The surface this binder covers on a bacterial acyl dehydratase has two main parts: a largely nonpolar patch formed by short helices and loops, and the exposed edge of a β-strand beside it. The binder is a 66-residue miniprotein with three helices and a strand of its own.

Target sequence: MVGKAGEPRTAATPISAARIQLFAAMVRDGNRSYWDAEFARQRWGGLLAPPALLMGWLVPPPWQPGGRPPTASLALRVPLPGTTFINAANVVEFLHPILEGDRLTAIEELVSVSPEKRTRLGAGHFVETLETYRRQDGAVVAMSRNTLFRFTPESLP

Starting binder: DDFDEFLEFFSEEARDLIRQLRRIGEEFQKKHSKSFRFKFEVKSKNGFNAEEIQELFDEFLSHFLR

Backbone model:
């Protein structure tokens, strides 16, 4: 499975000012790039998506006609015995600004699966994935490297 | 500051993540480059993924709309 890519996932909606500003409000971020459309247009070409919200743009609505699409990472689809997981680390890197009106598509690749490791959480495997985000014109705008530990909790009933 | 009081509406887990996200925004605001390059890391014992971001929004909206 290492080196395999998952199905492309495209955001259900374009990036909206409402969601940009809801996120900025939640973290109390007053950056004019999120709040002042004219400033943002002059600086970036449009209202800016906060970098920390990257992964949130791909979350499908809780319900939609035809059902909610699956969202499980390739890391959870690797055939491993662990029934539980934690995310150990996530590193995100941006190459271009992402703006209101952009529609993102992400493709995830399985980078590595460790041998079994024994930790205080139990025995398991570290799984590394790389998710590449592209805007509607195909340009790569960001990459997210995630490390997830799949394991069976030591104290299950 | 009233930000700490605001955070009391959130679970302890969510508070930690919100603080990290705010720090990322503060680091981003310090950038002055004409070419967009930005990198950040989130470390979370409970996980950080798309579903956790949605859970933060849900928790925030439940308090905002009361």
């Amino acid at each position: 499975m290492v080196g395999k890519a998952g199905e492309p996932r495209t955001a259900a909606t374009p990036i909206s000012a409402a969601r940009i500003q809801l996120f900025a409000a939640m973290v109390r971020d007053g950056n004019r790039s999120y709040w002042d459309a004219e400033f943002a247009r002059q600086r970036w070409g449009g209202l800016l998506a906060p970098p920390a919200l990257l992964m949130g743009w791909l979350v499908p609505p809780p319900w939609q006609p035809g059902g909610r699409p699956p969202t499980a990472s390739l890391a959870l689809r690797v055939p491993l015995p662990g029934t539980t997981f934690i995310n150990a680390a996530n590193v995100v890197e941006f190459l271009h600004p992402i703006l209101e009106g952009d529609r993102l598509t992400a493709i995830e690749e399985l980078v590595s699966v460790s041998p079994e490791k024994r930790t205080r959480l139990g025995a398991g495997h570290f799984v590394e994935t790389l998710e590449t985000y592209r805007r509607q014109d195909g340009a790569v705008v960001a990459m997210s490297r995630n490390t997830l530990f799949r394991f069976t909790p030591e104290s299950l009933p | 500051d009233d930000f700490d009081e605001f955070l009391e509406f959130f679970s302890e887990e969510a508070r930690d993540l919100i603080r990290q996200l705010r720090r990322i925004g503060e680091e981003f605001q310090k950038k002055h480059s004409k070419s967009f390059r930005f990198k950040f890391e989130v470390k979370s014992k409970n996980g950080f993924n798309a579903e956790e971001i949605q859970e933060l929004f849900d928790e925030f909206l439940s308090h905002f709309l009361r």

Every complex here is a computed model, and every binding outcome is a prediction drawn from those models, not a measurement. Each candidate is made from and compared with the parent, the best design up to that point. Edits always refer to the binder.

The first candidate is D2E/F38V/F40Y. Binder D2 forms a salt bridge with target R28, while F38 and F40 rest against target P51 and F94 and pair their backbones with the target's strand. The edits are predicted to weaken binding greatly. No reliable bound arrangement emerges, so the cause can't be traced to one edit.

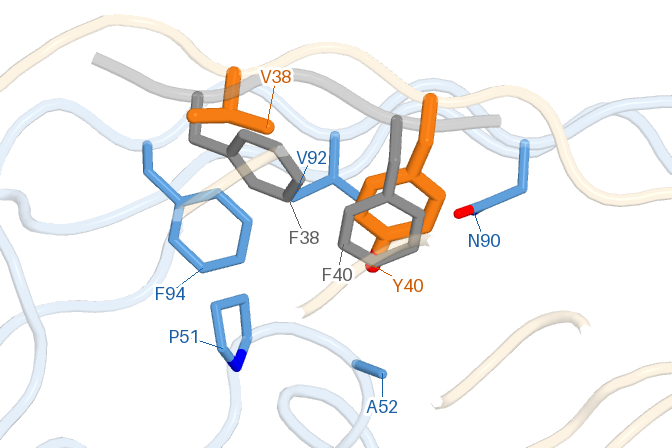
F40Y and F38V beside target P51, A52, V92 and F94, with old side chains in gray, new ones in orange and target residues in blue. Throughout, dashed lines are the polar contacts of just the one model drawn; the text goes by what most predictions agree on, which may be fewer bonds.

F38L/F48Y/L61M changes residues that touch target P51 and F94, M55, and L22, respectively. This variant is predicted to bind worse. All three keep their partners, and Y48 adds a hydrogen bond to the backbone of target A52. However, binder D2 loses its salt bridge and binder V42 its backbone pairing with target N90, which may outweigh the gain.

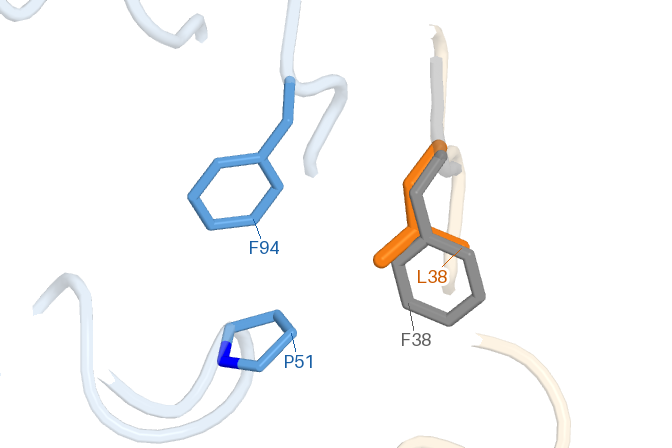
F38L with target P51 and F94.

K39R alters a lysine lying across target V91 and E93. It probably leaves the binder holding on just as tightly. The arginine adds a salt bridge to target E93, perhaps worth little because exposed charges are already well served by water. The parent stays.

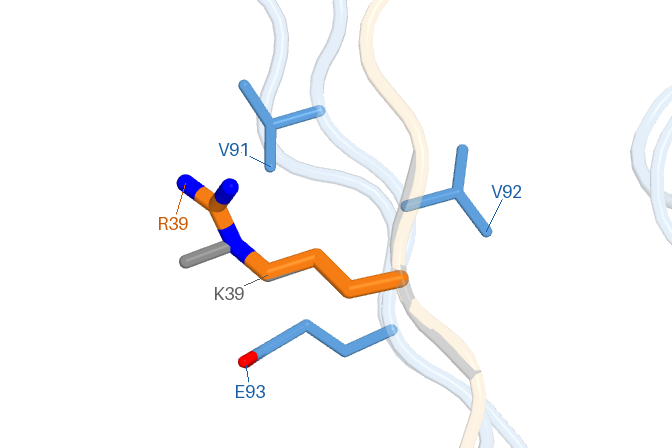
K39R with target V91, V92 and E93.

L61I swaps out a leucine that touches target L22. Against the parent, this is predicted to be an equally good binder, and it is not kept. Isoleucine makes the same contact, suggesting that either shape will do.

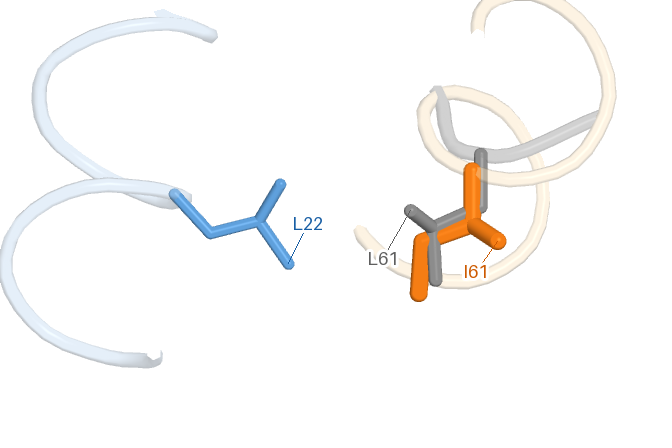
L61I with target L22.

I53A/F60Y edits the third helix, where I53 meets target M55 and G56, and F60 covers target L22, A25 and M26. The pair sharply weakens predicted binding, and the model finds no convincing placement. Removing nonpolar bulk or pushing a hydroxyl into a greasy patch could each be responsible.

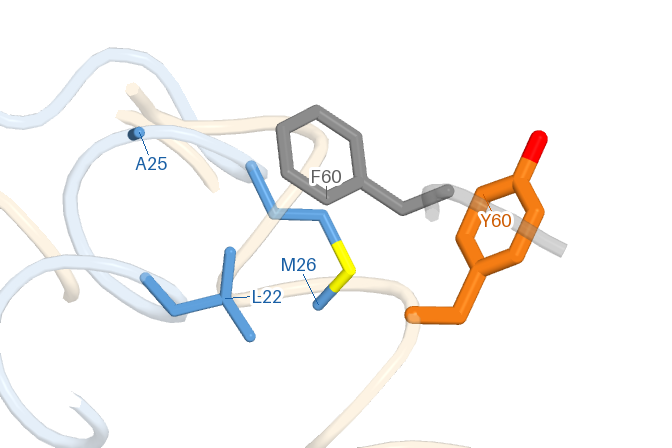
F60Y, laid onto the parent's pose, with target L22, A25 and M26.

In G25M/F36S, the glycine only grazes target D29, while the phenylalanine nestles among target W44, F94, H96 and P97. The modelled variant binds worse. M25 reaches a broad patch including target F23, V27 and Y34, but S36 merely brushes target F94 and L95. The new contacts may not make up for the missing ring.

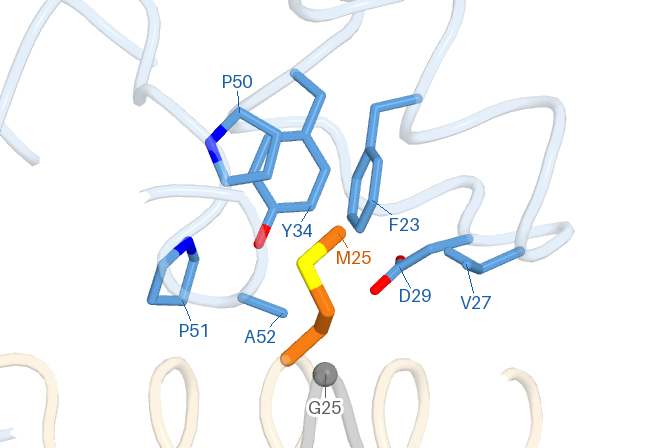
G25M with target F23, V27, D29, Y34, P51 and A52.

F57I replaces a ring touching target R19, L22, F23, M26 and L53. Binding probably stays about as tight, and the parent is retained. Isoleucine makes only glancing contact, but binder S44 gains a backbone hydrogen bond to target A88, which may compensate.

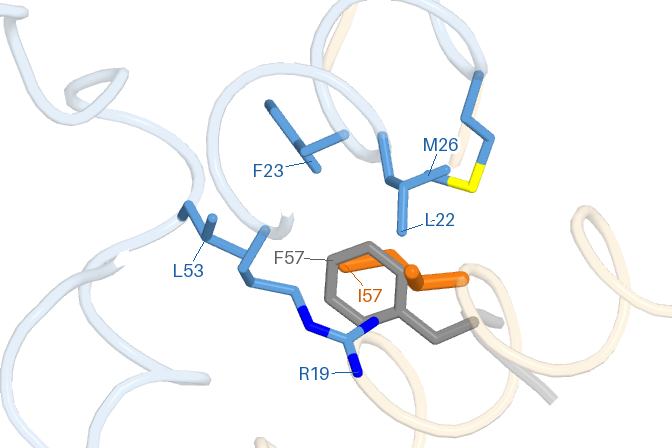
F57I with target R19, L22, F23, M26 and L53.

G25S/F38Y/F40L edits the glycine near target D29 and both strand phenylalanines over target P51 and F94. Next to the parent, this is predicted to be a much weaker binder. It has no dependable docked structure to explain why, though disturbing both neighboring rings is a plausible cause.

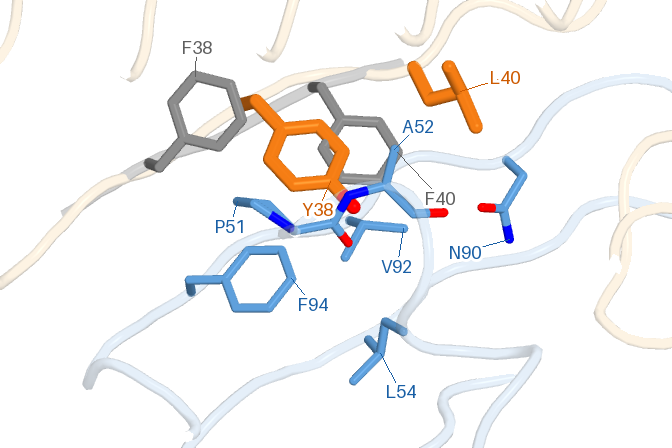
F38Y and F40L, laid onto the parent's pose, with target P51, A52, V92 and F94.

F38N/E51D changes the ring against target P51 and F94, along with a glutamate that pairs with target R68. The edits are predicted to weaken binding. N38 hardly reaches target F94, D51 has no lasting partner, and binder F40 loses its packing against target P51, A52 and V92. A small polar residue at 38 probably leaves this nonpolar area poorly covered.

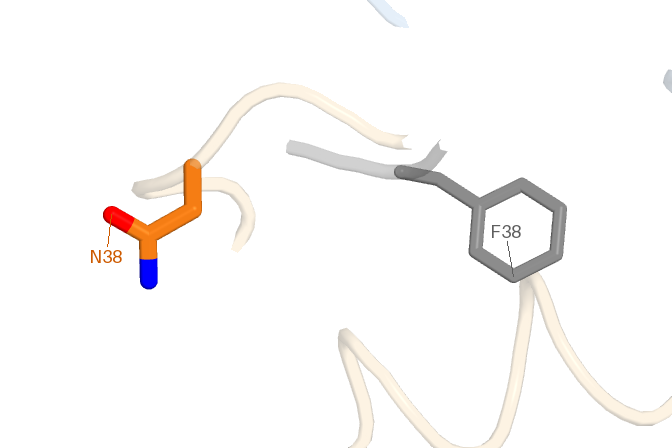
F38N, with the old binder laid onto the new pose and no target residue close enough to be drawn.

F6Q replaces a first-helix ring that leans on target R28. Here the prediction is that the variant binds better. Glutamine keeps that contact and hydrogen-bonds to target R28 and to the backbone of target A25 and M26, while binder F3 picks up target V27. The amide seems to satisfy polar groups that a phenyl ring cannot. F6Q is carried forward in the new parent.

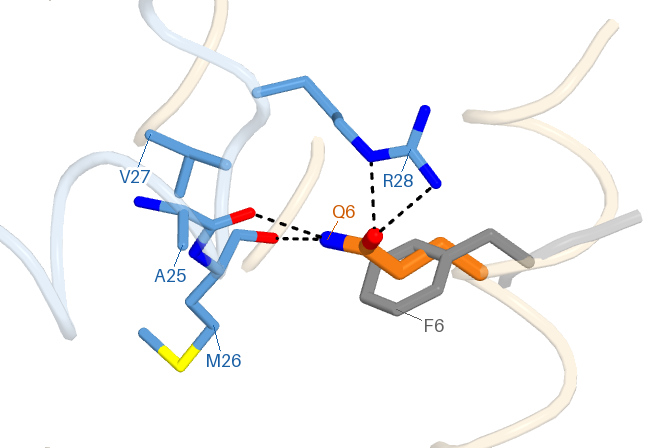
F6Q with target A25, M26, V27 and R28.

F36L alters the loop residue that, in this parent, contacts target W44, L48, F94, H96 and P97. It probably leaves the binder attached less tightly. Leucine retains only target W44 and P97, so being nonpolar appears insufficient: the pocket seems to need the breadth of a ring.

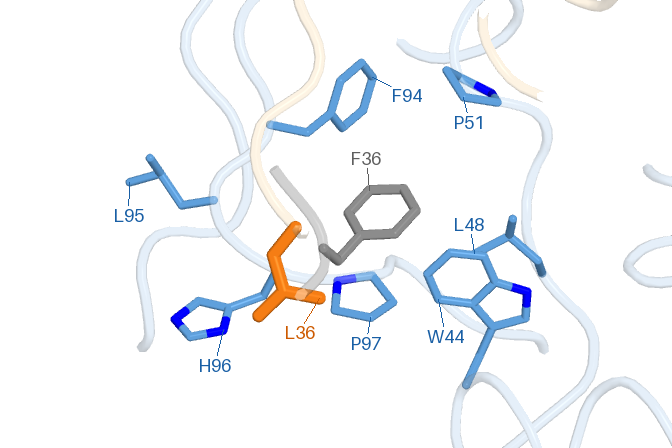
F36L with target W44, L48, F94, H96 and P97.

F36Y/F38Y/F60L edits that same pocket residue, the ring on target P51, and the ring over target L22, A25 and M26. Compared with the parent, it is predicted to be by far the weaker binder, with no trustworthy pose. Burying hydroxyls may be costly, as may shrinking residue 60, but the effects can't be separated.

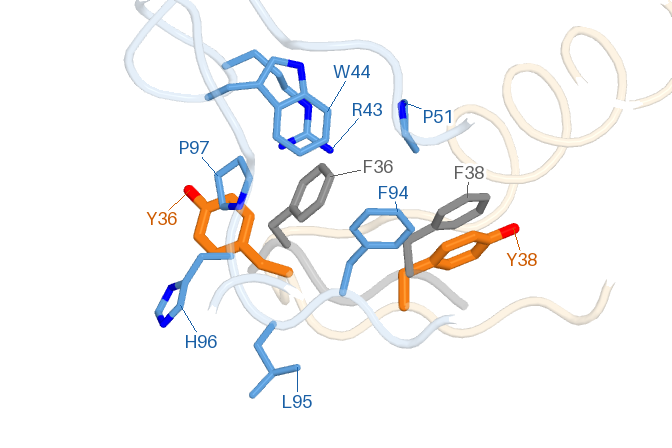
F36Y and F38Y with target W44, P51, F94, H96 and P97.

In F40Y/F57L, the first ring touches target P51, A52, V92 and F94, and the second sits in the helical patch around target F23. The pair improves predicted binding and becomes the parent. Y40 keeps target V92 and F94, L57 keeps target L22, F23 and M26, and binder S44 now pairs its backbone with target A88. That pairing also appeared with F57I, so a smaller residue 57 may let the strand settle further along the target, though neither edit can take sole credit. Evidently F40Y, also present in the first candidate, can be tolerated.

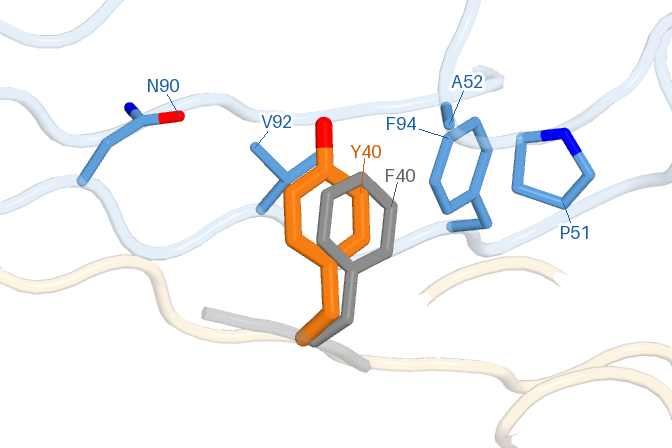
F40Y with target P51, A52, N90, V92 and F94.

L21Y/L57V changes two leucines that both touch target F23, with L57 also reaching target L22 and M26. In the model, this variant binds far worse and has no well-defined position. Tyrosine could crowd the patch, or valine could be too short to fill it.

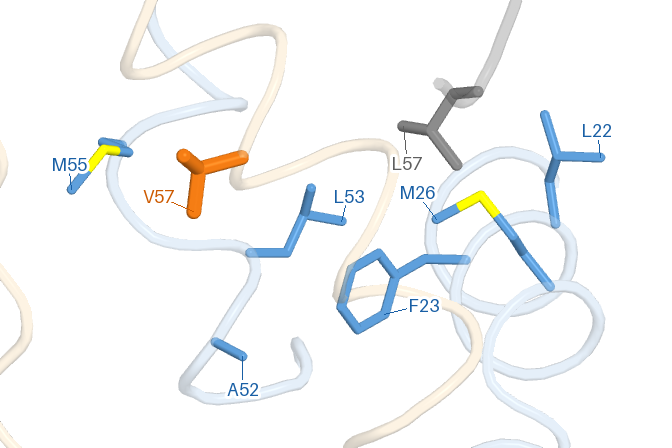
L57V, laid onto the parent's pose, with target L22, F23, M26 and L53.

I18E alters a second-helix isoleucine resting on target M26 and V27. It probably leaves the binder holding far less tightly, and no credible complex forms in the model. The likely reason is the cost of stripping water from a charge and setting it against nonpolar side chains.

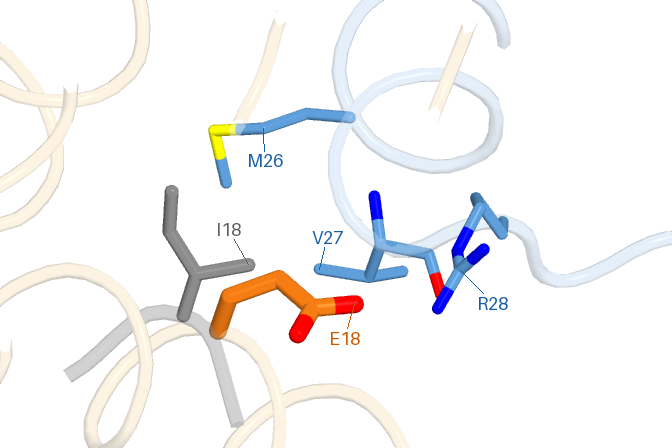
I18E with target M26, V27 and R28.

L21A/F48I edits the residues touching target F23 and M55, respectively. Versus the parent, this variant is probably the weaker binder. Both contacts survive, but binder I53 shifts from target M55 to F23, and binder S44 stops packing against target A88. The smaller side chains may give a looser fit.

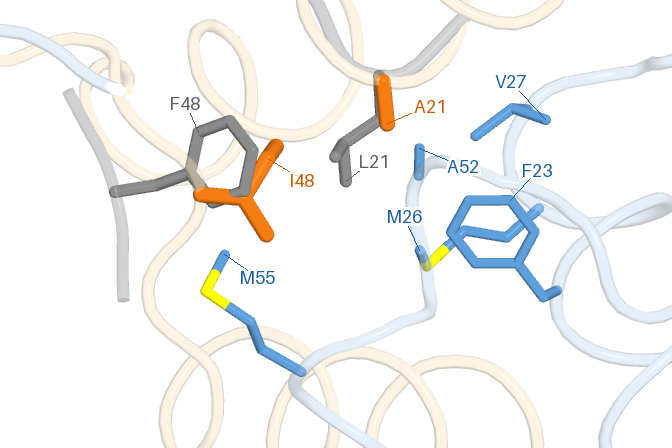
L21A and F48I with target F23, M26, V27, A52 and M55.

K43F/E51H replaces a lysine that skims target A88 and the glutamate paired with target R68. It has no clear effect on predicted binding and is not kept. F43 touches target A89, and H51 trades the salt bridge for contact with target T71. That bridge seems dispensable, or at least easily offset.

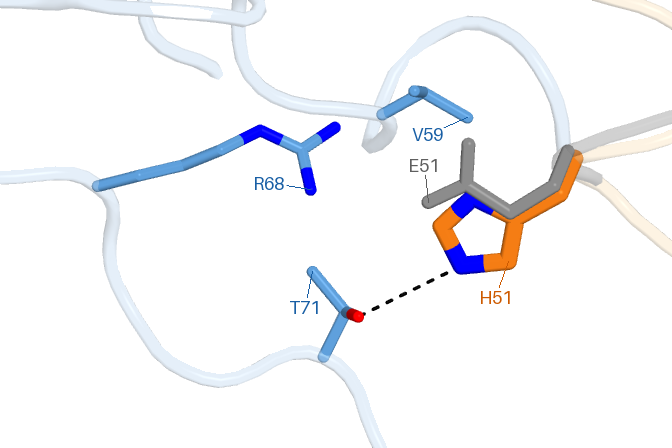
E51H with target V59, R68 and T71.

G47V/I53L/L57M changes a loop glycine with no regular target contact, an isoleucine on target M55, and the leucine on target L22, F23 and M26. This variant is predicted to bind better, and all three edits are kept. V47 reaches target N87, A89 and N90, binder L53 meets target F23 and L53, and M57 adds target L53 to its partners. Fuller packing at both the strand and the helical patch plausibly explains the gain, which comes despite binder E51 losing its salt bridge.

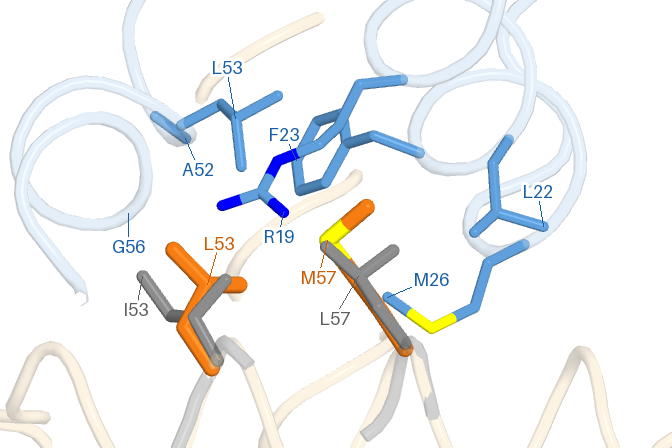
L57M and I53L with target L22, F23, M26 and L53.

That candidate is the best design overall. It differs from the start by F6Q/F40Y/G47V/I53L/F57M, has a confidently modelled interface, and is predicted to bind far better.

Final binder: DDFDEQLEFFSEEARDLIRQLRRIGEEFQKKHSKSFRFKYEVKSKNVFNAEELQELMDEFLSHFLR

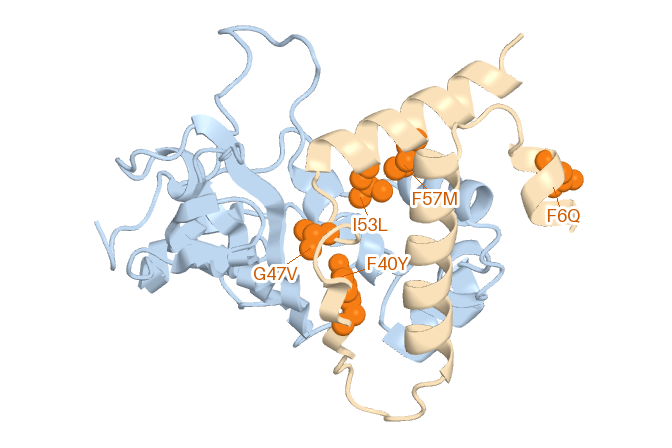
The whole final complex, with the target in pale blue, the binder in pale orange and side chains that differ from the start as orange spheres.

For this target, the predictions favor nonpolar cover over its L22, F23, M26 and V27. Binder position 18 supplies it with isoleucine, 21 and 53 with leucine, and 60 with phenylalanine. Position 57 needs no ring, and leucine or methionine features in the improved designs. Position 61 accepts leucine or isoleucine.

They also favor phenylalanine at binder 36, in the pocket by target W44 and F94, and keeping phenylalanine at 38 and 48, although those two were only changed alongside other edits. The binder's strand should pair its backbone with target A88, N90, V92 and F94, with an aromatic residue at 40 and valine in the loop at 47. At binder position 6, glutamine is preferred for its hydrogen bonding near target R28.

The changes to avoid, going by these predictions, are a charge at binder 18, a smaller side chain at 36 and, less certainly, polar replacements at 38 or 60. Salt bridges to target E93 or R68 appear to add little to predicted binding.